Nanobody variants against a Streptomyces peptidoglycan-binding protein

Target, peptidoglycan-binding protein from Streptomyces: MVNDSLMPGVPSPPPRQVGSPAPDVPDSPLPEIPGTGVLRQGDSGHGVYELQVRLLQVPNVYDGGAIDGRYGTELRAAVARFQEWYGIRGDETGVYGDNTRHALMLRTK

Starting nanobody (VHH), numbered sequentially along the chain: AVQLQASGGGFVQPGGSLRLSCAASGFTSSNSIMGWFRQAPGKEREFVSSIHLSSGNTTYADSVKGRFTISRDNSKNTVYLQMNSLRAEDTATYYCAKFVFRSLGKLETYWGQGTQVTVSS

This is the structural model for those sequences.
């Protein structure tokens, strides 16, 4: 679990040349939490940013939600609403597990 | 190469207004979220506002609700941040961001260069 500052805001960018600032996929690992793990209240980092951005694409699930990279109570509630409204099973309520991630990725490009 | 060009910063007295612009170029994706973040010296960068480009849905940090308005002009690939009733605590470098999902569902975040907003009497 990597958190390179007090807040997982904009990470200090790597030098643009080495960090491939515009490319589709950087060749280095992300500096934050690995992106395939389960996310839950209390977590922070790049995976949480991705979750927040994706949920904002789903109507009425994360209304007014911040993109702050912190899995707080509001984000937990949004995940629970997504799970309930879309019939997601197999993950703990309010926890962003593999089933919830799969369903969300299908509904967001 | 993708580019985000932020502009519109400046010096303003408390209670004043500014309008920031962020023009995006070089992107092939049309379904994304753009937003504004800010960072004051000695502080962590914080979320200000975001807009979903296709739906127009917006979000705001509590500290700016009712004073700031984010909008978009998709024909120009540009988002705007109208900042009204500015306060000293709004002084910061403002950065725009674009969040793009790649083919494996991986999120890539693109940042513009900052534009300085200074609110001082």
């Amino acid at each position: 679990m990597v958190n390179d500052s007090l807040m997982p805001g904009v990470p200090s960018p790597p030098p643009r040349q080495v960090g491939s600032p515009a490319p589709d996929v950087p060749d280095s690992p992300l500096p934050e939490i690995p992106g395939t793990g389960v996310l839950r209240q209390g977590d922070s980092g790049h995976g949480v940013y991705e979750l927040q951005v994706r949920l904002l694409q789903v109507p009425n699930v994360y209304d007014g939600g911040a993109i702050d990279g912190r899995y707080g109570t509001e984000l937990r509630a949004a995940v629970a609403r997504f799970q309930e409204w879309y019939g997601i099973r197999g993950d703990e309520t309010g926890v962003y597990g593999d089933n919830t991630r799969h369903a969300l990725m299908l509904r967001t490009k | 190469a993708v580019q985000l060009q932020a502009s519109g910063g400046g010096f303003v007295q408390p209670g004043g207004s500014l309008r920031l612009s962020c023009a995006a170029s070089g992107f092939t994706s049309s379904n994304s979220i753009m937003g504004w973040f800010r960072q004051a010296p000695g502080k962590e960068r914080e979320f200000v506002s975001s807009i979903h480009l296709s739906s127009g849905n917006t979000t705001y940090a509590d500290s700016v609700k009712g004073r700031f308005t984010i909008s978009r002009d998709n024909s120009k690939n540009t988002v705007y941040l109208q900042m009204n009733s500015l306060r000293a605590e709004d002084t910061a470098t403002y950065y725009c961001a674009k969040f793009v999902f790649r083919s494996l569902g991986k999120l890539e975040t693109y940042w513009g260069q900052g534009t300085q907003v200074t609110v001082s009497s």

All structures here were computed, and every binding outcome was estimated from their interfaces rather than measured.

1. The first mutant had phenylalanine in place of Lys106, a binder CDR3 residue that only grazed target Val25 and Arg54. Our model estimated that the edit greatly diminished binding relative to the starting design, which remained the running best. The mutant could not be placed reliably on the target, and the lysine's faint contacts did not explain so large a loss.

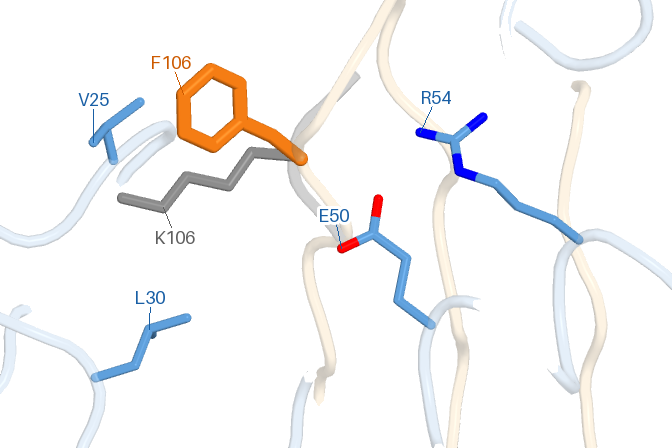
Phenylalanine in place of Lys106, overlaid on the earlier pose near Val25 and Arg54, with the old side chain gray, the new one orange and target residues blue. Only one of the repeated predictions is pictured each time, with dashes for its possible hydrogen bonds; the description keeps to bonds found in a majority of the models.

2. This mutant had tyrosine in place of Gly105, a CDR3 residue whose backbone hydrogen-bonded to target Arg54. The predicted outcome for engagement of the target was a loss, and glycine stayed. No dependable pose emerged. Glycine allows close approach and unusual backbone angles, either of which the hydrogen bond may have needed.

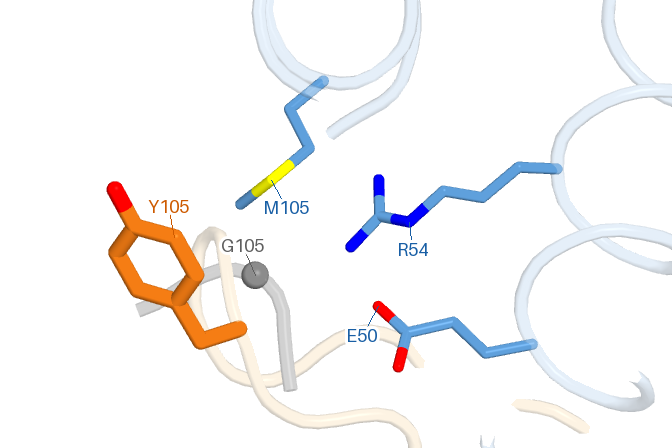
Tyrosine in place of Gly105, overlaid on the earlier pose near target Glu50, Arg54 and Met105.

3. Two edits came together: threonine in place of Ser50 in CDR2 and alanine in place of Leu107 in CDR3. The serine had brushed target Leu56 and Ile67, while the leucine had rested against target Glu50 and Val53. Carrying both, the mutant was predicted to be a much weaker binder than the running best, and neither was kept. Its position on the target was uncertain. Lost leucine packing was a plausible cause, but the two effects could not be separated.

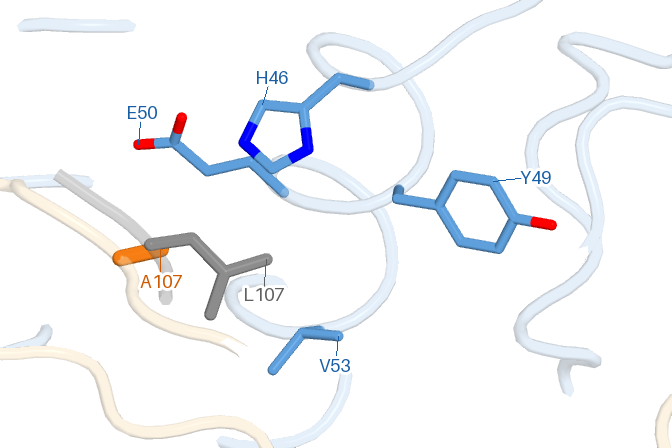
Alanine in place of Leu107, overlaid on the earlier pose near target Glu50 and Val53.

4. The edit was lysine in place of Glu108, a CDR3 residue with no consistent target contact. When it was introduced into the running best, predicted binding improved, and Lys108 was carried forward. The lysine made no consistent contact either, but the pose shifted: framework Phe37 gained packing against target Tyr49 and framework Phe47 against target Asp68, while binder Ile33 left target Val53. The charge reversal may have suited the target's net negative charge, though no direct pairing supported this.

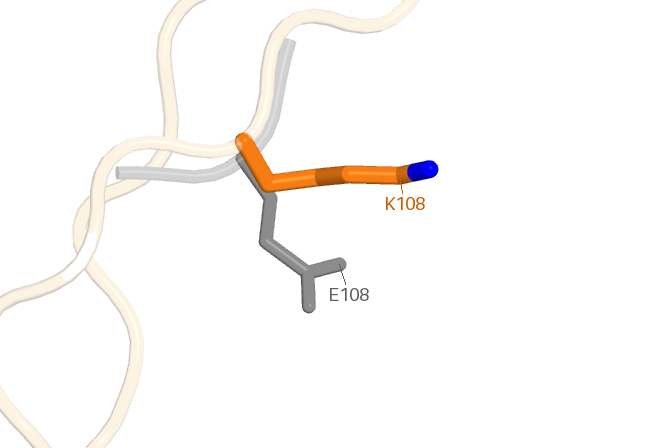
Lysine in place of Glu108, with the old binder overlaid on the new pose and no target residue near enough to draw.

5. This mutant combined arginine in place of Ser32 with valine in place of Ile33, both in CDR1. The serine had lightly touched target Gln57, and the isoleucine had packed against target Leu56 and Gln57. Our model estimated that the pair sharply diminished binding, and both were dropped. No trustworthy complex was obtained. Arginine may have crowded the target helix, or the shorter valine may have fallen short of it.

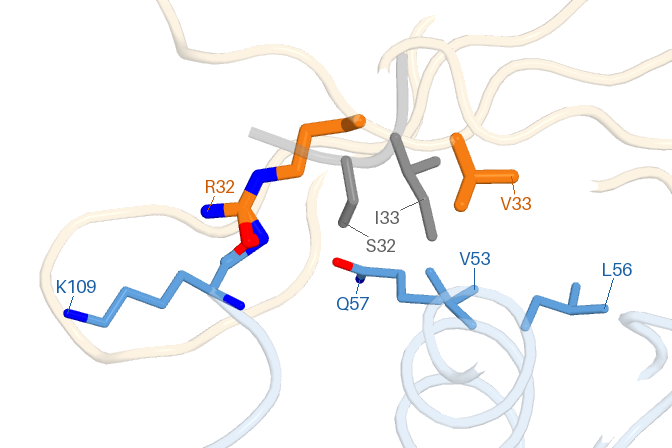
Arginine in place of Ser32 and valine in place of Ile33, near target Val53, Leu56 and Gln57.

6. The edits were glutamine in place of His52 in CDR2 and isoleucine in place of Thr109 in CDR3. In the running best, the histidine had no stable contact and the threonine only skimmed target Tyr49. The computed outcome for engagement of the target was an improvement, and both edits were kept. Gln52 just reached target Leu56, whereas Ile109 packed against target His46 and Tyr49. As the pose moved, binder Ile33 met target Ile67, binder Phe101 met target Glu50, and binder Leu107 left target Val53 but gained a backbone hydrogen bond to target His46. Extra nonpolar surface against two rings was a plausible reason, although neither edit was made alone.

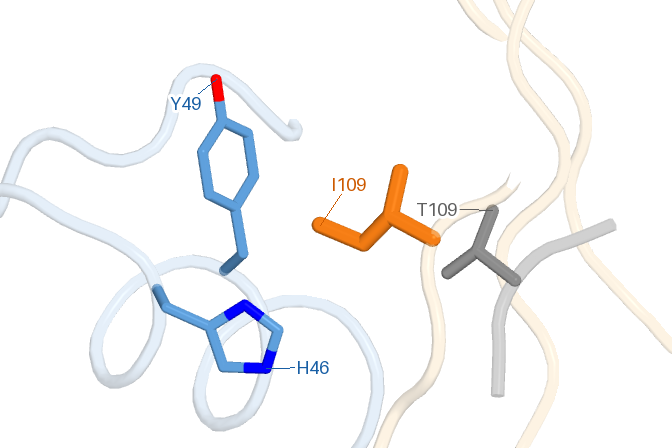
Isoleucine in place of Thr109, beside target His46 and Tyr49.

7. This mutant had methionine in place of Ser50, which had made only glancing contact with target Ile67. Carrying it, the nanobody was expected to be a weaker binder than the running best, so serine stayed. The methionine packed against target Leu56 and Ile67, and the pose shifted. Fitting in the longer side chain probably cost more than its new hydrophobic contacts returned.

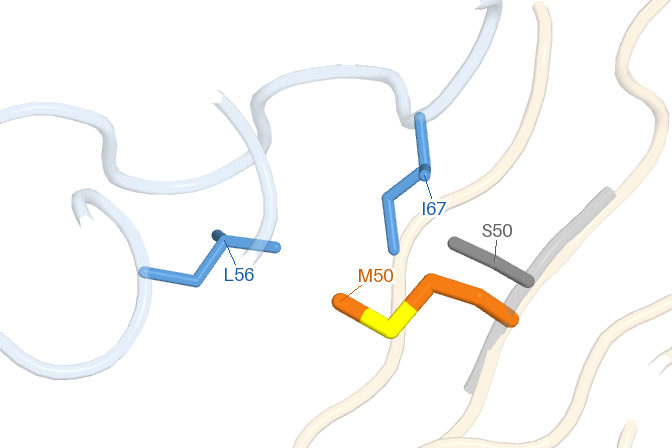
Methionine in place of Ser50, beside target Leu56 and Ile67.

8. Valine in place of Ser50 was paired with arginine in place of Phe101 in CDR3. The serine had grazed target Ile67, and the phenylalanine had lain against target Glu50, Val53, Arg54 and Lys109. When both were introduced into the running best, modelled binding declined steeply, and neither was retained. The model found no convincing pose. Arginine would have put positive charge near target Arg54 and Lys109, but the valine may also have contributed.

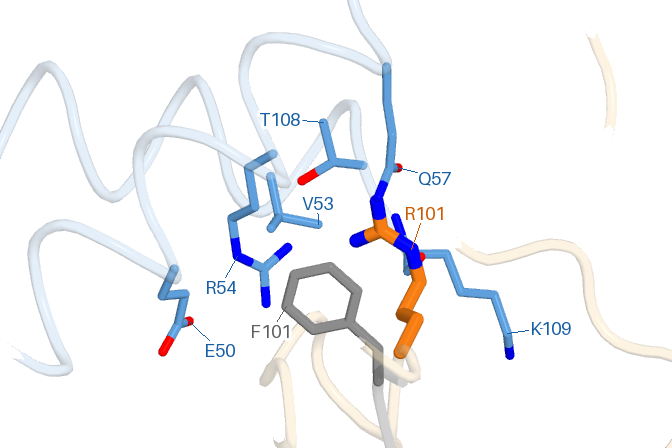
Arginine in place of Phe101, overlaid on the earlier pose near target Glu50, Val53, Arg54 and Lys109.

9. The edit was leucine in place of binder Ile109, which had packed against target His46 and Tyr49. The predicted outcome for target engagement was a loss, and isoleucine stayed. Leucine held on to Tyr49 but not His46. In the shifted pose, binder Leu107 reached target Val53 and framework Trp111 reached target Leu6. Since the two side chains are isomers, shape was the likely difference: isoleucine's branch near the backbone seemed to fit both rings better.

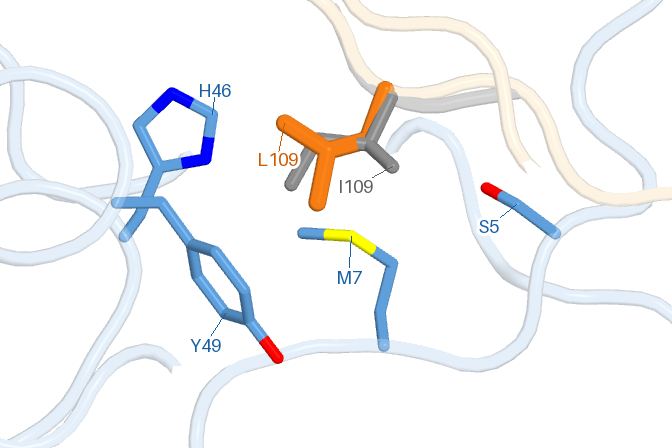
Leucine in place of Ile109 near target His46 and Tyr49, with the old binder overlaid on the new pose.

10. This mutant had aspartate in place of Phe101, whose ring had contacted target Glu50, Val53, Arg54 and Lys109. Our model estimated that the edit severely diminished binding, and it was discarded. No reliable pose was found. The short, charged aspartate probably could not cover Val53 or the carbon stems of its neighbours, and Glu50 may have repelled it.

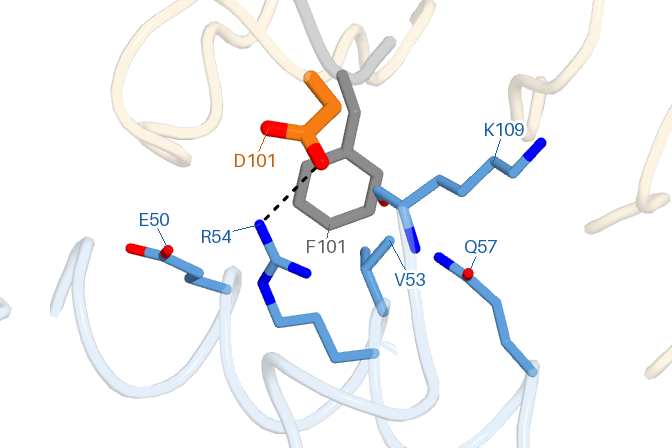
Aspartate in place of Phe101, near target Glu50, Val53, Arg54 and Lys109.

11. The edit was lysine in place of Phe99, a CDR3 residue nestled against target Tyr49, Val53 and Ile67. With lysine there, the nanobody was predicted to bind far more weakly than the running best, which stood. The mutant had no well-defined placement. Those target residues formed a largely nonpolar patch, where burying a charge would likely have been costly.

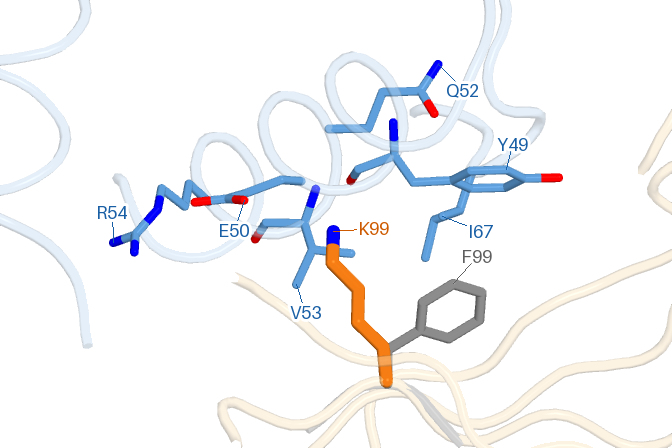
Lysine in place of Phe99, overlaid on the earlier pose near target Tyr49, Val53 and Ile67.

12. Tyrosine in place of Thr59 in CDR2 came with aspartate in place of Phe101. The threonine had sat against target loop residues Gly64 and Gly65, and the phenylalanine against target Glu50, Val53, Arg54 and Lys109. When the pair entered the running best, predicted binding fell sharply, and both were dropped. The complex could not be modelled with confidence. Aspartate alone had caused a large loss in mutant 10, so little could be learned about the tyrosine.

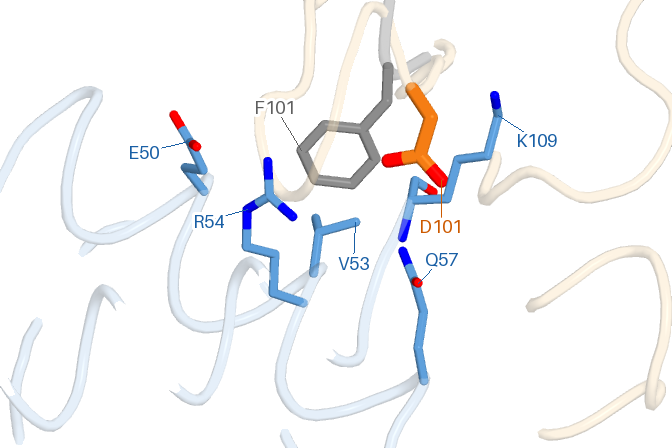
Aspartate in place of Phe101, overlaid on the earlier pose near target Glu50, Val53 and Arg54.

13. This mutant had tryptophan in place of Phe101, the ring lying on target Glu50, Val53, Arg54 and Lys109. Our model estimated that the edit diminished binding, and phenylalanine stayed. Tryptophan touched the same residues from a shifted pose. An aromatic side chain apparently preserved packing that aspartate could not, but the larger double ring seemed to fit less well.

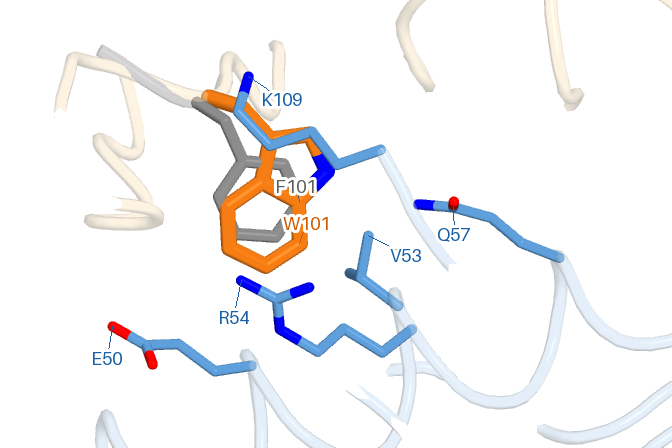
Tryptophan in place of Phe101 near target Glu50, Val53, Arg54 and Lys109, with the old binder overlaid on the new pose.

14. The edit was leucine in place of Thr59, which had rested on target Gly64 and Gly65. The computed outcome for engagement of the target was a large loss, and threonine was retained. Leucine kept Gly64, lost Gly65 and reached target Leu56 as the binder moved. A glycine loop presents mostly backbone, which may have suited a small polar neighbour better than a longer hydrophobic one.

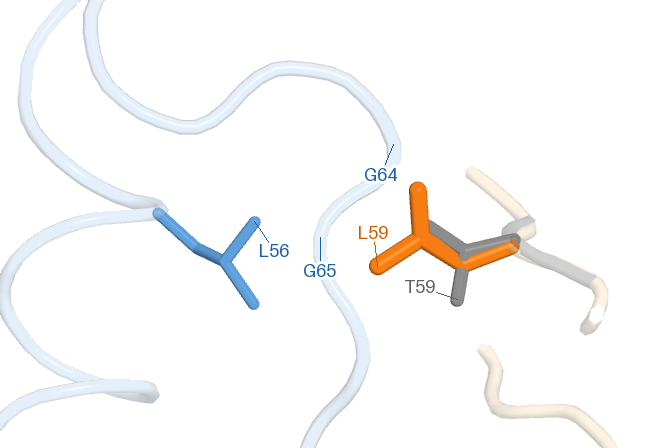
Leucine in place of Thr59 near target Leu56, Gly64 and Gly65, with the old binder overlaid on the new pose.

15. This mutant had leucine in place of Ser50, the CDR2 residue at the edge of target Ile67. Carrying it, the nanobody was expected to be a far weaker binder than the running best, and the edit was set aside. No credible pose resulted. Together with mutant 7, this suggested limited room, with branched leucine perhaps harder to accommodate than flexible methionine.

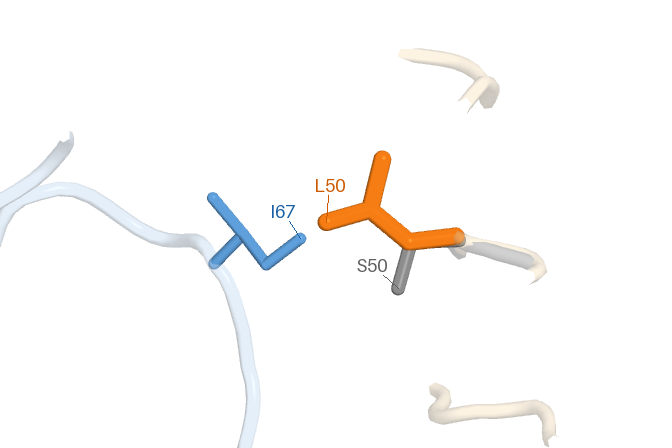
Leucine in place of Ser50, overlaid on the earlier pose beside target Ile67.

16. The edit was phenylalanine in place of binder Ile109, which had leaned on target His46 and Tyr49. When it was introduced into the running best, modelled binding declined greatly, and isoleucine stayed. The ring contacted both residues, but the pose changed: binder Leu107 gained target Val53, while binder Phe99 lost target Tyr49. The added bulk may have kept its own contacts at the expense of the packing next door.

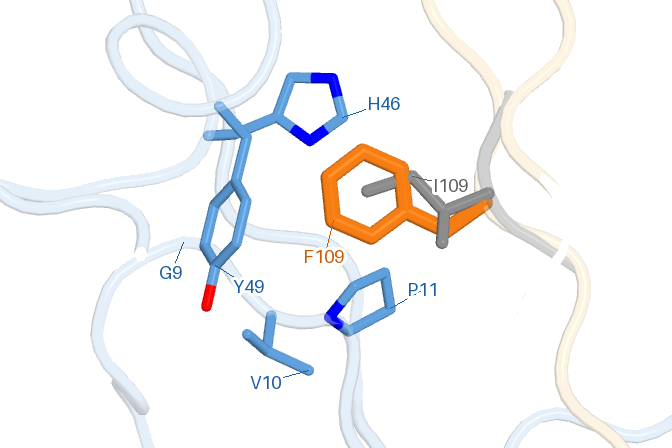
Phenylalanine in place of Ile109 near target His46 and Tyr49, with the old binder overlaid on the new pose.

17. This mutant had valine in place of Phe99, which had bridged target Tyr49, Val53 and Ile67. Our model estimated that the edit strongly diminished binding, and it was not kept. The binder's placement was unresolved. With lysine also disfavored here, the position appeared to need the ring's reach and flat face as well as its nonpolar character.

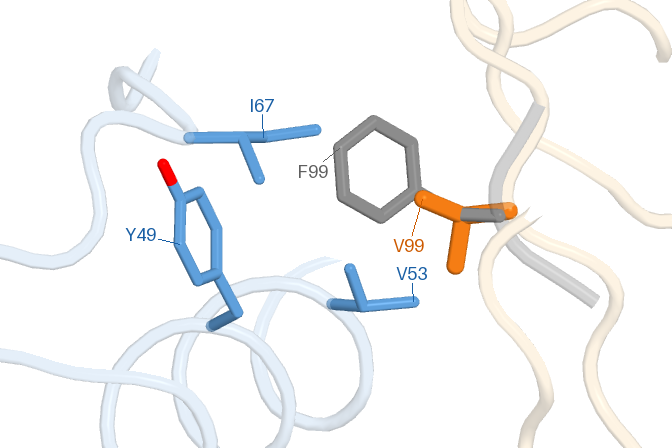
Valine in place of Phe99, overlaid on the earlier pose near target Tyr49, Val53 and Ile67.

18. The edit was glycine in place of Leu104, a CDR3 residue without any lasting target contact. The predicted outcome for target engagement was an improvement, and this mutant became the running best. The pose shifted, but glycine made no lasting contact either, so contacts did not explain the gain. It may have let the loop turn more easily beside binder Gly105.

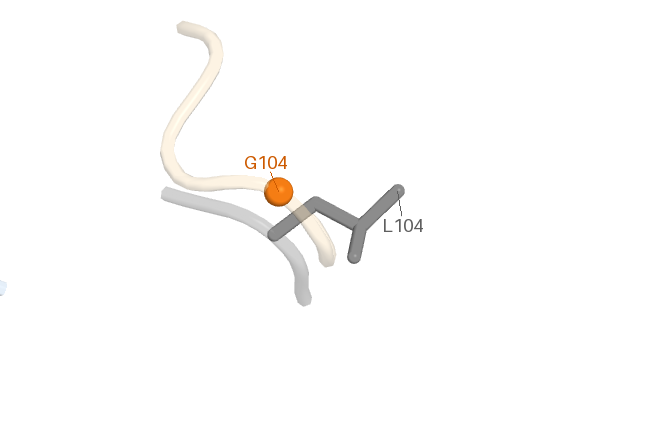
Glycine in place of Leu104, with no target residue near enough to draw.

19. This mutant had tyrosine in place of Leu107, which had packed against target Tyr49 and Glu50 and made a backbone hydrogen bond to target His46. With tyrosine there, the nanobody was predicted to be a much weaker binder than the running best, and leucine stayed. The model settled on no dependable pose. The long, rigid ring may have pushed CDR3 off the helix, disturbing both the packing and the hydrogen bond.

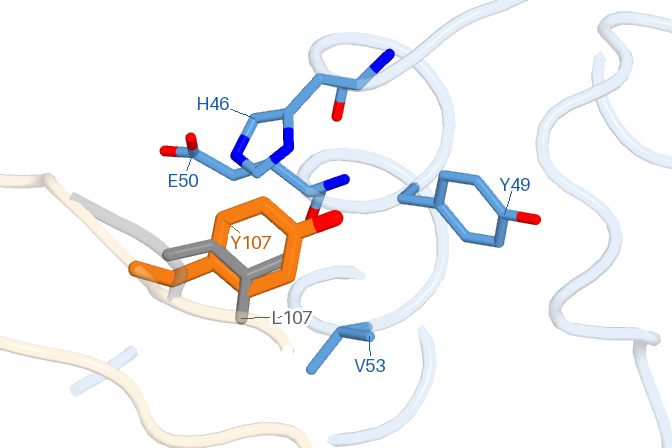
Tyrosine in place of Leu107, overlaid on the earlier pose near target His46, Tyr49 and Glu50.

The best design overall was mutant 18: AVQLQASGGGFVQPGGSLRLSCAASGFTSSNSIMGWFRQAPGKEREFVSSIQLSSGNTTYADSVKGRFTISRDNSKNTVYLQMNSLRAEDTATYYCAKFVFRSGGKLKIYWGQGTQVTVSS

It carried glutamine in place of His52, glycine in place of Leu104, lysine in place of Glu108 and isoleucine in place of Thr109. Its predicted binding was far better than that of the starting design, and its interface was modelled with moderate confidence.

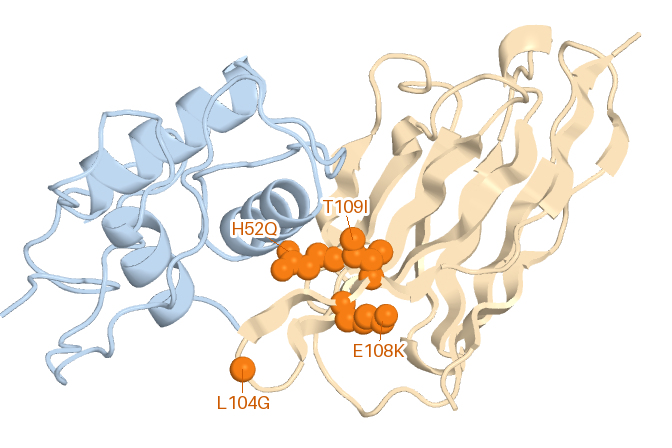
The whole final complex, with the target pale blue, the binder pale orange and the side chains that differ from the start as orange spheres.

The predictions favored a binder that laid closely fitted nonpolar CDR3 side chains along the target's helical surface from His46 to Arg54. Phenylalanine was preferred at binder position 99, against target Tyr49, Val53 and Ile67, and at 101, against target Glu50, Val53 and Arg54. Mid-sized aliphatic residues did best nearby: leucine at 107 on target Tyr49 and Glu50, and isoleucine at 109 on target His46 and Tyr49. Backbone hydrogen bonds tied binder Gly105 to target Arg54 and binder Leu107 to target His46. Glycine at 104 and lysine at 108 were favored without steady contacts of their own.

Around that core, binder Ile33 covered target Val53, Leu56 and Ile67, and small polar residues were preferred at binder positions 50 and 59, facing the target loop. The framework also took part, though it was never varied: its Phe37 met target Tyr49, its Phe47 lay along target Ala66 to Asp68, and its Glu44 formed a salt bridge with target Arg70. On the binder, the predictions argued against charged or smaller replacements for Phe99 and Phe101, against altered branching at 109, and against added bulk at 50, 59, 101, 105, 106, 107 and 109.